Single substitutions in a minibinder against a DUF4139 domain-containing protein

The target was a DUF4139 domain-containing protein from a marine sediment metagenome, represented by the sequence: MLLNVKQRLLLLNILPGESNYITLKVIREQQERLSFSEEELKRLKVKREGDRYIWDETIDVPVDIEIGESARGVIKLAFRELDQQGQLKVEFLPLYEHFMEGEDWPPSEDTADEEKPTPIHPD

The starting design was an 85-residue minibinder with the sequence: NNGLSPLMTQLFFLRLLVVRVQYDGDKAALKEAIDIMEDVLKKEEKKISKDQVERLSGYIEDLKKGRVEKIEGAFQVVQKIILSQ

Here is the predicted structure of the unmutated complex.
Amino acid sequence: MLLNVKQRLLLLNILPGESNYITLKVIREQQERLSFSEEELKRLKVKREGDRYIWDETIDVPVDIEIGESARGVIKLAFRELDQQGQLKVEFLPLYEHFMEGEDWPPSEDTADEEKPTPIHPD
Amino acid sequence: NNGLSPLMTQLFFLRLLVVRVQYDGDKAALKEAIDIMEDVLKKEEKKISKDQVERLSGYIEDLKKGRVEKIEGAFQVVQKIILSQ
Repeated sequence: MLLNVKQRLLLLNILPGESNYITLKVIREQQERLSFSEEELKRLKVKREGDRYIWDETIDVPVDIEIGESARGVIKLAFRELDQQGQLKVEFLPLYEHFMEGEDWPPSEDTADEEKPTPIHPD
Repeated sequence: NNGLSPLMTQLFFLRLLVVRVQYDGDKAALKEAIDIMEDVLKKEEKKISKDQVERLSGYIEDLKKGRVEKIEGAFQVVQKIILSQ
């Protein structure tokens, strides 16, 4: 998958830091593929200015990063969680739409209304 | 610059620093990660719950004492704070 700096950083943020052992191995491998080497950081001229980070967008050429099939599943679940919690930011939309294309998510207006979920505290 | 808010750029690069700490034991990355976490706490402390303030403050203190295994928990607290904005 061709990913620029922003898209690699977005996916690094989407990947969860807690899971079962098998899923954490998948996450860790995917994090390594998305991460930047010291050489990449120097080439991109990544630096902190005040309270934000910048890089040279003129040399930000998309890199072909393999997204494993299991990691795609993890990313899709993470996007569903963000959407359910109302935490889906506009910066995430292009990747969200890419990974969620063809998924049965979000629930359609017609089926969502029929369900009308009510939070119930069993405690 | 890339249409990202200052808080979102801090979150994005915080994850990168966290990964470098976890994989490479990068002490400079740890120091910079702590600096970002302190800045977020300072900016957001009046906007978030007392529990979130206490949790993030506790994580920062643990990280300063060299308890780097706490860094994933610290990141998740910062992420929730920023994404709630």

Nothing was measured experimentally; all structures and binding effects were computational predictions.

The first variant carried Leu83→Ala in helix 4 of the binder, which decreased its predicted affinity for the target. Leu83 had rested against target Gln87, Lys89 and Phe92, with a hydrogen bond from its backbone to Lys89. The alanine variant could not be placed reliably on the target, so its contacts were unknown, but a methyl group was probably too small to cover the same surface. Leu83 was retained.

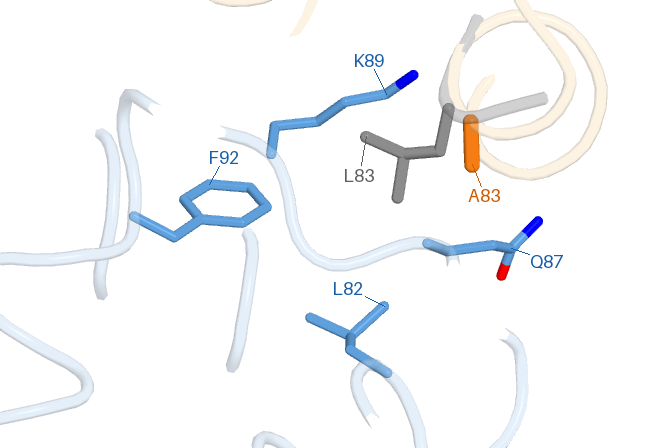
Leu83→Ala laid onto the starting design's pose, with the old side chain in gray, the new one in orange, and target Leu82, Gln87, Lys89 and Phe92 in blue. Throughout, dashed lines are the polar contacts of just the one model drawn; some don't hold up in repeat predictions, and the text doesn't count them.

When Thr9→Ser was introduced into helix 1 of the starting design, predicted binding improved greatly. Threonine had only grazed target Asp51, Arg52 and Tyr53, whereas serine formed a hydrogen bond to the backbone of Tyr53. Nearby, binder Asn2 gained a hydrogen bond to the backbone of target Trp55, and binder Leu4 and Pro6 engaged target Arg52, although Leu4 left target Glu91. Removing the methyl branch probably let the hydroxyl reach the target strand and the binder's N-terminus settle beside it. This variant became the best design so far.

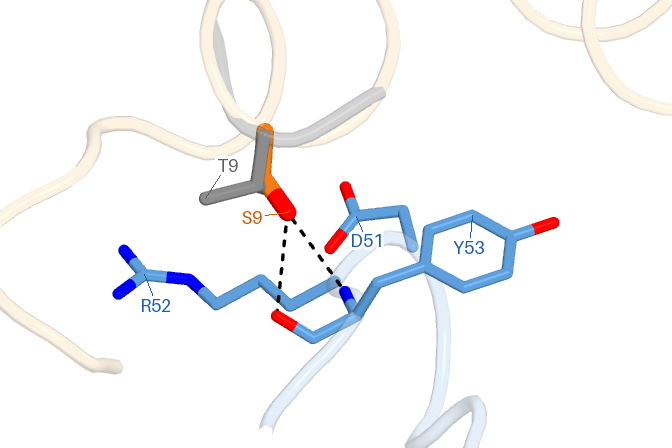
Thr9→Ser with target Asp51, Arg52 and Tyr53.

In terms of predicted binding, Ser84→Gln at the end of helix 4 was neither a gain nor a loss. Serine had hydrogen-bonded to target Gln87, while the longer glutamine only brushed Gln87 and Lys89; elsewhere, binder Ser9 gained contact with target Arg52. The lost bond appeared to be worth little, and the substitution was not carried forward.

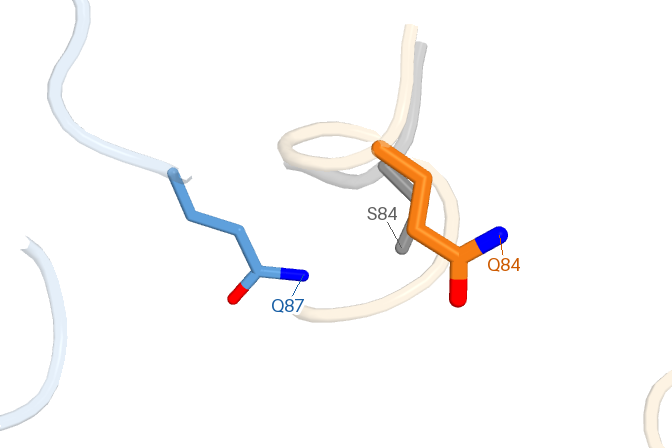
Ser84→Gln with target Gln87.

The Gln22→Phe variant, altered in helix 1, was predicted to bind far less strongly than the best design so far. Glutamine had scarcely met target Arg28, whereas phenylalanine packed against it, and binder Arg20 gained contact with target Leu41. These added contacts did not explain the loss, although a rigid nonpolar ring may have suited the site less well than a flexible polar chain. Gln22 was kept.

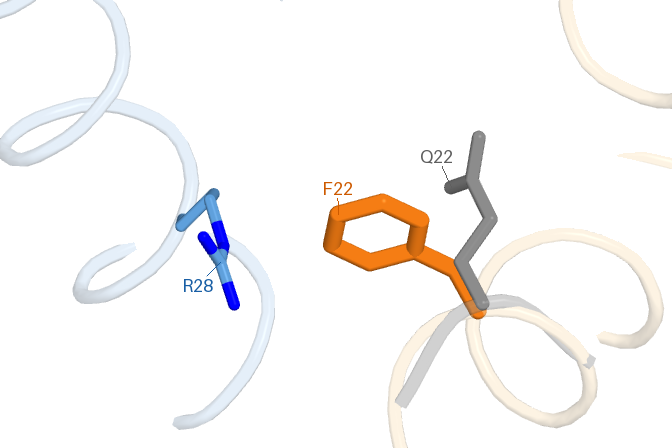
Gln22→Phe with target Arg28.

Relative to the best design so far, Leu17→Phe in helix 1 strengthened the modelled association. Leucine had made no lasting contact with the target, but phenylalanine reached target Tyr53, against which binder Glu32 ceased to pack. Binder Ser9, Leu16 and Arg20 also gained packing against target Arg52, Leu41 and Glu38, respectively. The larger side chain probably bridged a gap and gave the tyrosine an aromatic partner. Phe17 was carried forward with Ser9.

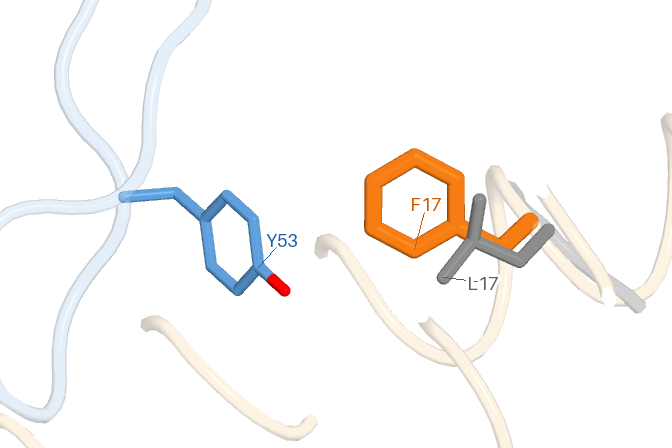
Leu17→Phe with target Tyr53.

Within helix 4 of the binder, Glu72→Ala decreased the computed affinity. Glutamate had lain against the target loop at Gly17 and Glu18 and hydrogen-bonded to the Gly17 backbone, while alanine made no persistent contact. The reach and hydrogen bonding of the carboxylate apparently outweighed any cost of sitting near an acidic target residue, and Glu72 was retained.

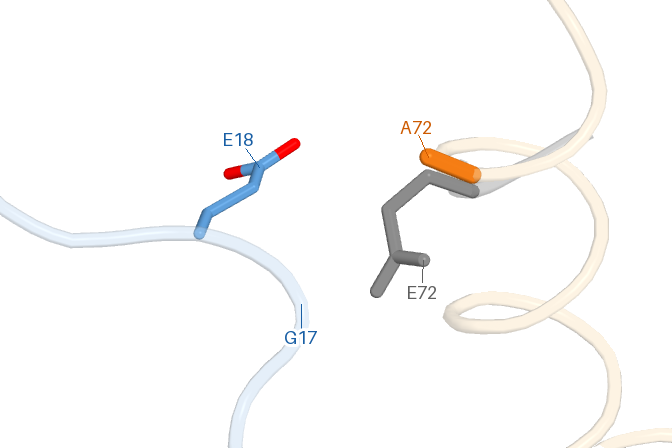
Glu72→Ala with target Gly17 and Glu18.

When Phe12→Gly was introduced into helix 1, predicted binding was essentially unchanged. The ring had covered target Leu9, Leu10, Asn13 and Phe92, whereas glycine made only glancing contact with Leu9 and Asn13. Among several shifts elsewhere, binder Arg20 gained a salt bridge to target Glu38, though the like-charged binder Asp26 also drew near it. That so much packing could be removed suggested that the ring brought costs as well as benefits, or that the shifts compensated. The glycine was not adopted.

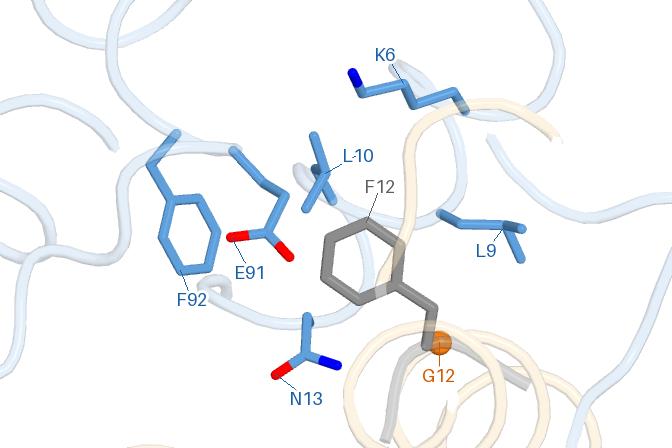
Phe12→Gly with target Lys6, Leu9, Leu10, Asn13, Glu91 and Phe92.

For predicted binding, Gln79→Thr in helix 4 was a step backward. Glutamine had hydrogen-bonded to both the backbone and the side chain of target Asn13. Threonine had no stable contact with the target, and binder Gln10 also lost its packing against target Asp51. Although polar, threonine was probably too short to replace the amide, so Gln79 stayed.

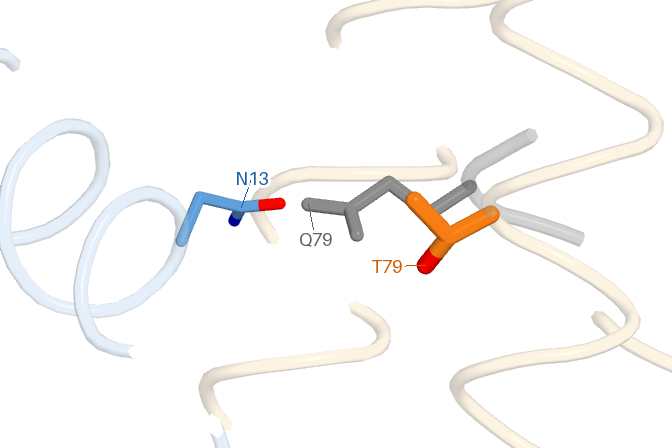
Gln79→Thr with target Asn13.

The Tyr23→Leu variant, changed in helix 1, appeared in the predictions to bind more strongly than the best design so far. Tyrosine had contacted target Arg28, Gln31 and Glu32 and hydrogen-bonded to the Arg28 backbone. Leucine kept only the packing against Gln31 and Glu32, but binder Val19 now reached target Leu12. The smaller side chain may have let the helix fit more snugly, repaying the lost hydrogen bond. Leu23 was carried forward.

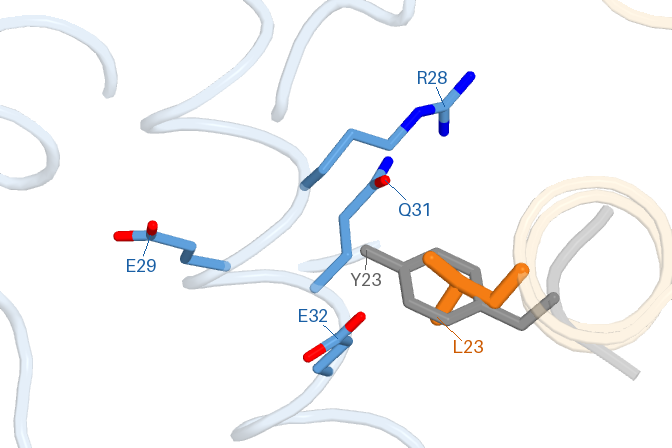
Tyr23→Leu with target Arg28, Glu29, Gln31 and Glu32.

Relative to this design, the reversion Ser9→Thr greatly weakened the modelled association. Threonine touched target Tyr53 but lacked serine's hydrogen bond to its backbone and the packing against target Arg52. Binder Asn1, Asn2 and Gly3 also lost interactions with target Arg52, Trp55 and Lys6, respectively. This supported the inference that a branched side chain here disturbed both the local bond and the neighbouring N-terminus. Ser9 was retained.

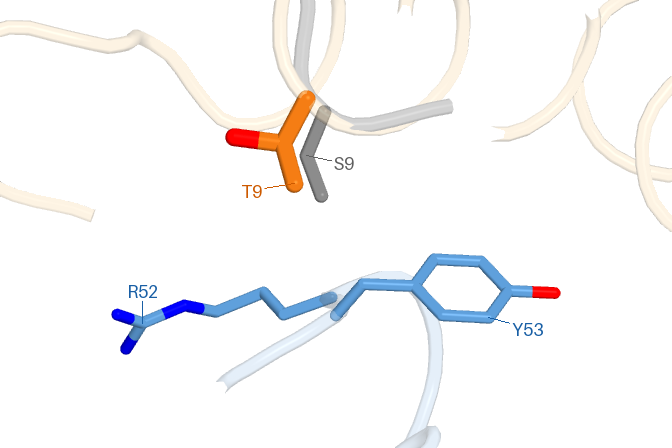
Ser9→Thr with target Arg52 and Tyr53.

Within helix 1, Phe12→Trp lowered the binder's predicted affinity. Tryptophan kept the contacts with target Leu9, Leu10, Asn13 and Phe92, extended to target Lys6, and hydrogen-bonded through its backbone to Asn13. However, binder Asn2 lost its hydrogen bonds to target Trp55 and Glu57. The bulky indole may have gained local contact at the expense of the N-terminal loop, and it was not kept.

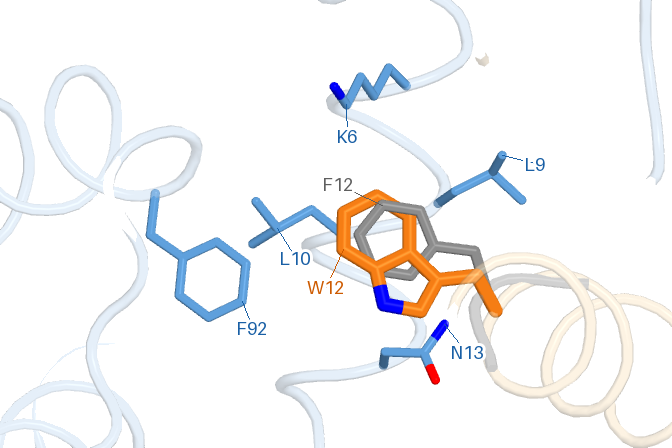
Phe12→Trp with target Lys6, Leu9, Leu10, Asn13 and Phe92.

Introducing Gln10→Arg into helix 1 left computed binding much as it was. Glutamine had leaned on target Asp51, and arginine instead hydrogen-bonded to its backbone, while the salt bridge from binder Lys43 to the same aspartate disappeared. One polar interaction seemed to have been traded for another, and Gln10 remained.

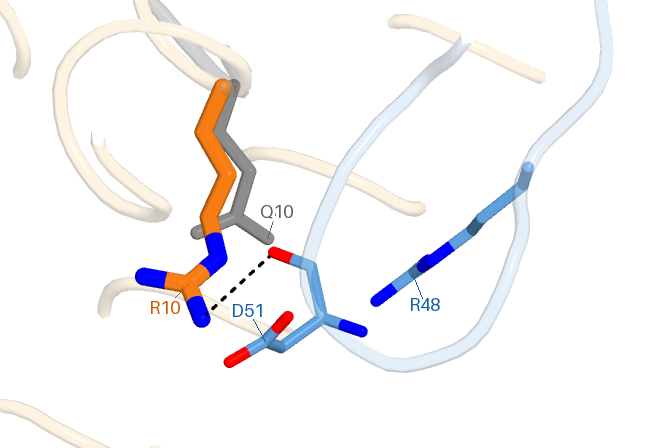
Gln10→Arg with target Arg48 and Asp51.

In terms of predicted binding, Phe12→Leu was an improvement over the best design so far. Leucine preserved the packing against target Leu9, Leu10 and Asn13, although neither it nor binder Leu83 now contacted target Phe92. The contacts alone did not explain the gain. Since glycine had matched phenylalanine and tryptophan had fared worse, one reading was that aromatic bulk carried a penalty that offset its packing, whereas leucine met the target's leucines without crowding. The substitution was carried forward.

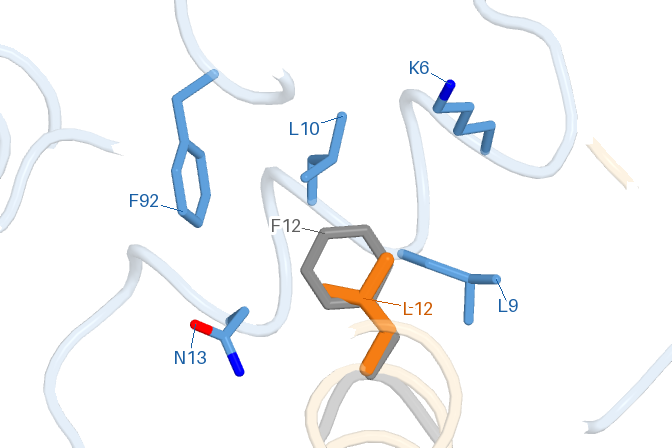
Phe12→Leu with target Lys6, Leu9, Leu10, Asn13 and Phe92.

The Gln22→Arg variant was expected to bind about as strongly as the best design so far. By this stage, glutamine both packed against and hydrogen-bonded to target Arg28; arginine bonded instead to the backbone of target Gly17. Binder Leu23 took up contact with Arg28, and the N-terminal contacts rearranged. Unlike phenylalanine, a flexible polar residue could find another hydrogen-bond partner, which may have been why it was tolerated. Gln22 was left in place.

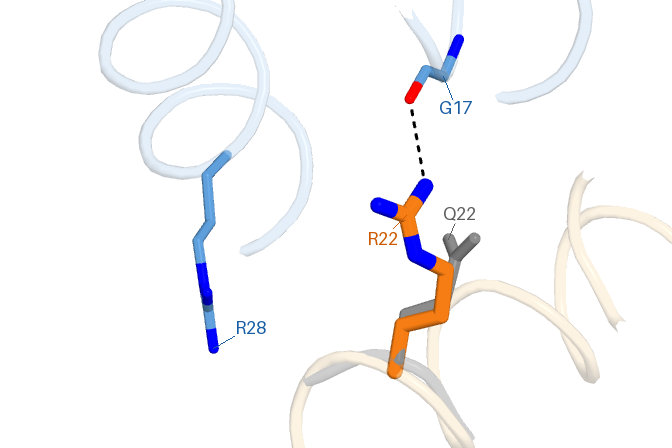
Gln22→Arg with target Gly17 and Arg28.

Compared with the best design so far, Gln85→Leu at the binder's C-terminus did not appreciably alter the predicted association. The glutamine's backbone had hydrogen-bonded to target Lys89, which leucine only skimmed. Meanwhile, binder Asn2 exchanged target Glu57 for a bond to the backbone of target Tyr53. The terminal hydrogen bond seemed dispensable, and the substitution was set aside.

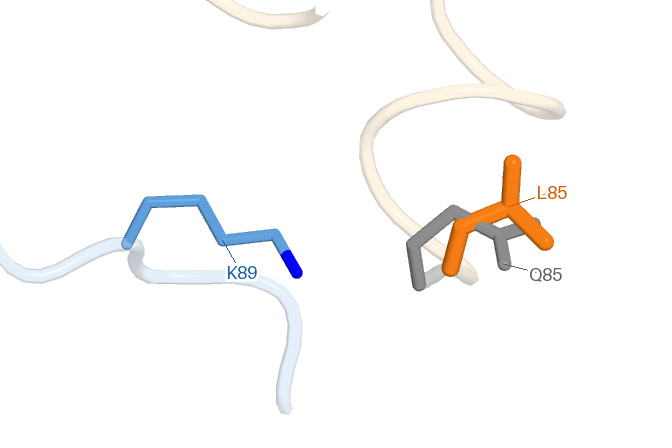
Gln85→Leu with target Lys89.

At the same position, Gln85→Asn made no real difference to the computed affinity. The hydrogen bond to target Lys89 persisted, presumably because it came from the binder's backbone and was indifferent to a shorter amide side chain. Gln85 was kept.

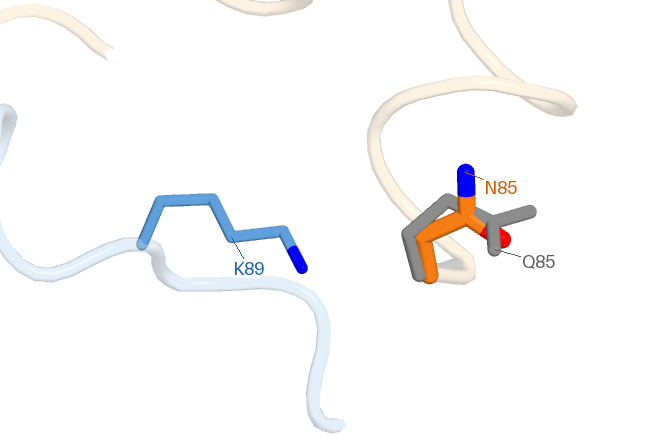
Gln85→Asn with target Lys89.

When Ser9→Ala was introduced into the best design so far, predicted binding was weakened. Without the hydroxyl, alanine lost the hydrogen bond to the backbone of target Tyr53 and hardly touched that residue. It also gave up the packing against target Arg52, and binder Pro6 lost contact with target Asp51. Small size alone therefore seemed insufficient at this position, and Ser9 was retained.

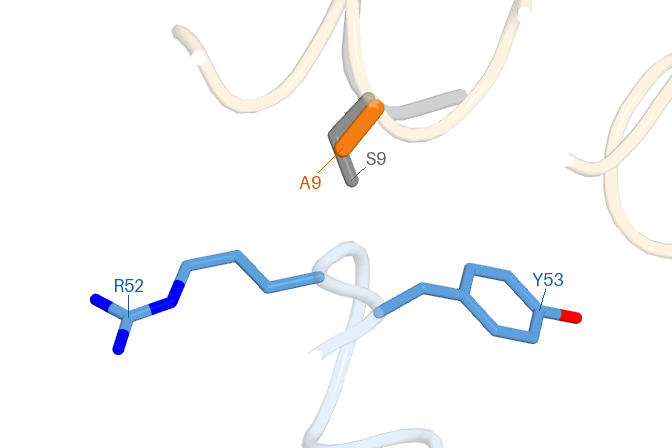
Ser9→Ala with target Arg52 and Tyr53.

The best design overall combined Thr9→Ser, Phe12→Leu, Leu17→Phe and Tyr23→Leu. It was predicted to bind far more strongly than the starting design, and its interface was modelled with confidence. Its sequence was: NNGLSPLMSQLLFLRLFVVRVQLDGDKAALKEAIDIMEDVLKKEEKKISKDQVERLSGYIEDLKKGRVEKIEGAFQVVQKIILSQ

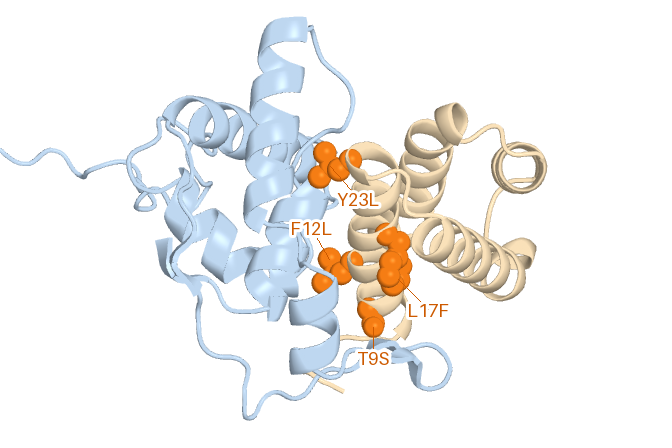
The whole final complex, with the target in pale blue, the binder in pale orange and the side chains that differ from the starting design as orange spheres.

Taken together, the predictions favored an interface built mainly on helix 1 of the binder. Position 9 called for a small, unbranched side chain whose hydroxyl could reach the backbone of target Tyr53, and position 17 for an aromatic ring to pack against that tyrosine. Leucine was preferred to the aromatic residues tried at position 12, facing target Leu9, Leu10 and Asn13, and at position 23, facing target Gln31 and Glu32. Binder Phe13, Arg15 and Leu16 also lined the interface but were not varied. In helix 4, the predictions favored side chains long enough to reach their partners: glutamate at 72 for the target's Gly17 loop, glutamine at 79 for target Asn13, and leucine at 83 for target Gln87 and Lys89. Binder positions 10, 84 and 85 tolerated the substitutions tried, and position 22 accepted either glutamine or arginine. The predictions disfavored threonine or alanine at 9, tryptophan at 12, phenylalanine at 22 and shortened side chains at 72, 79 and 83. Against this target, fit appeared to matter more for predicted binding than the sheer extent of contact.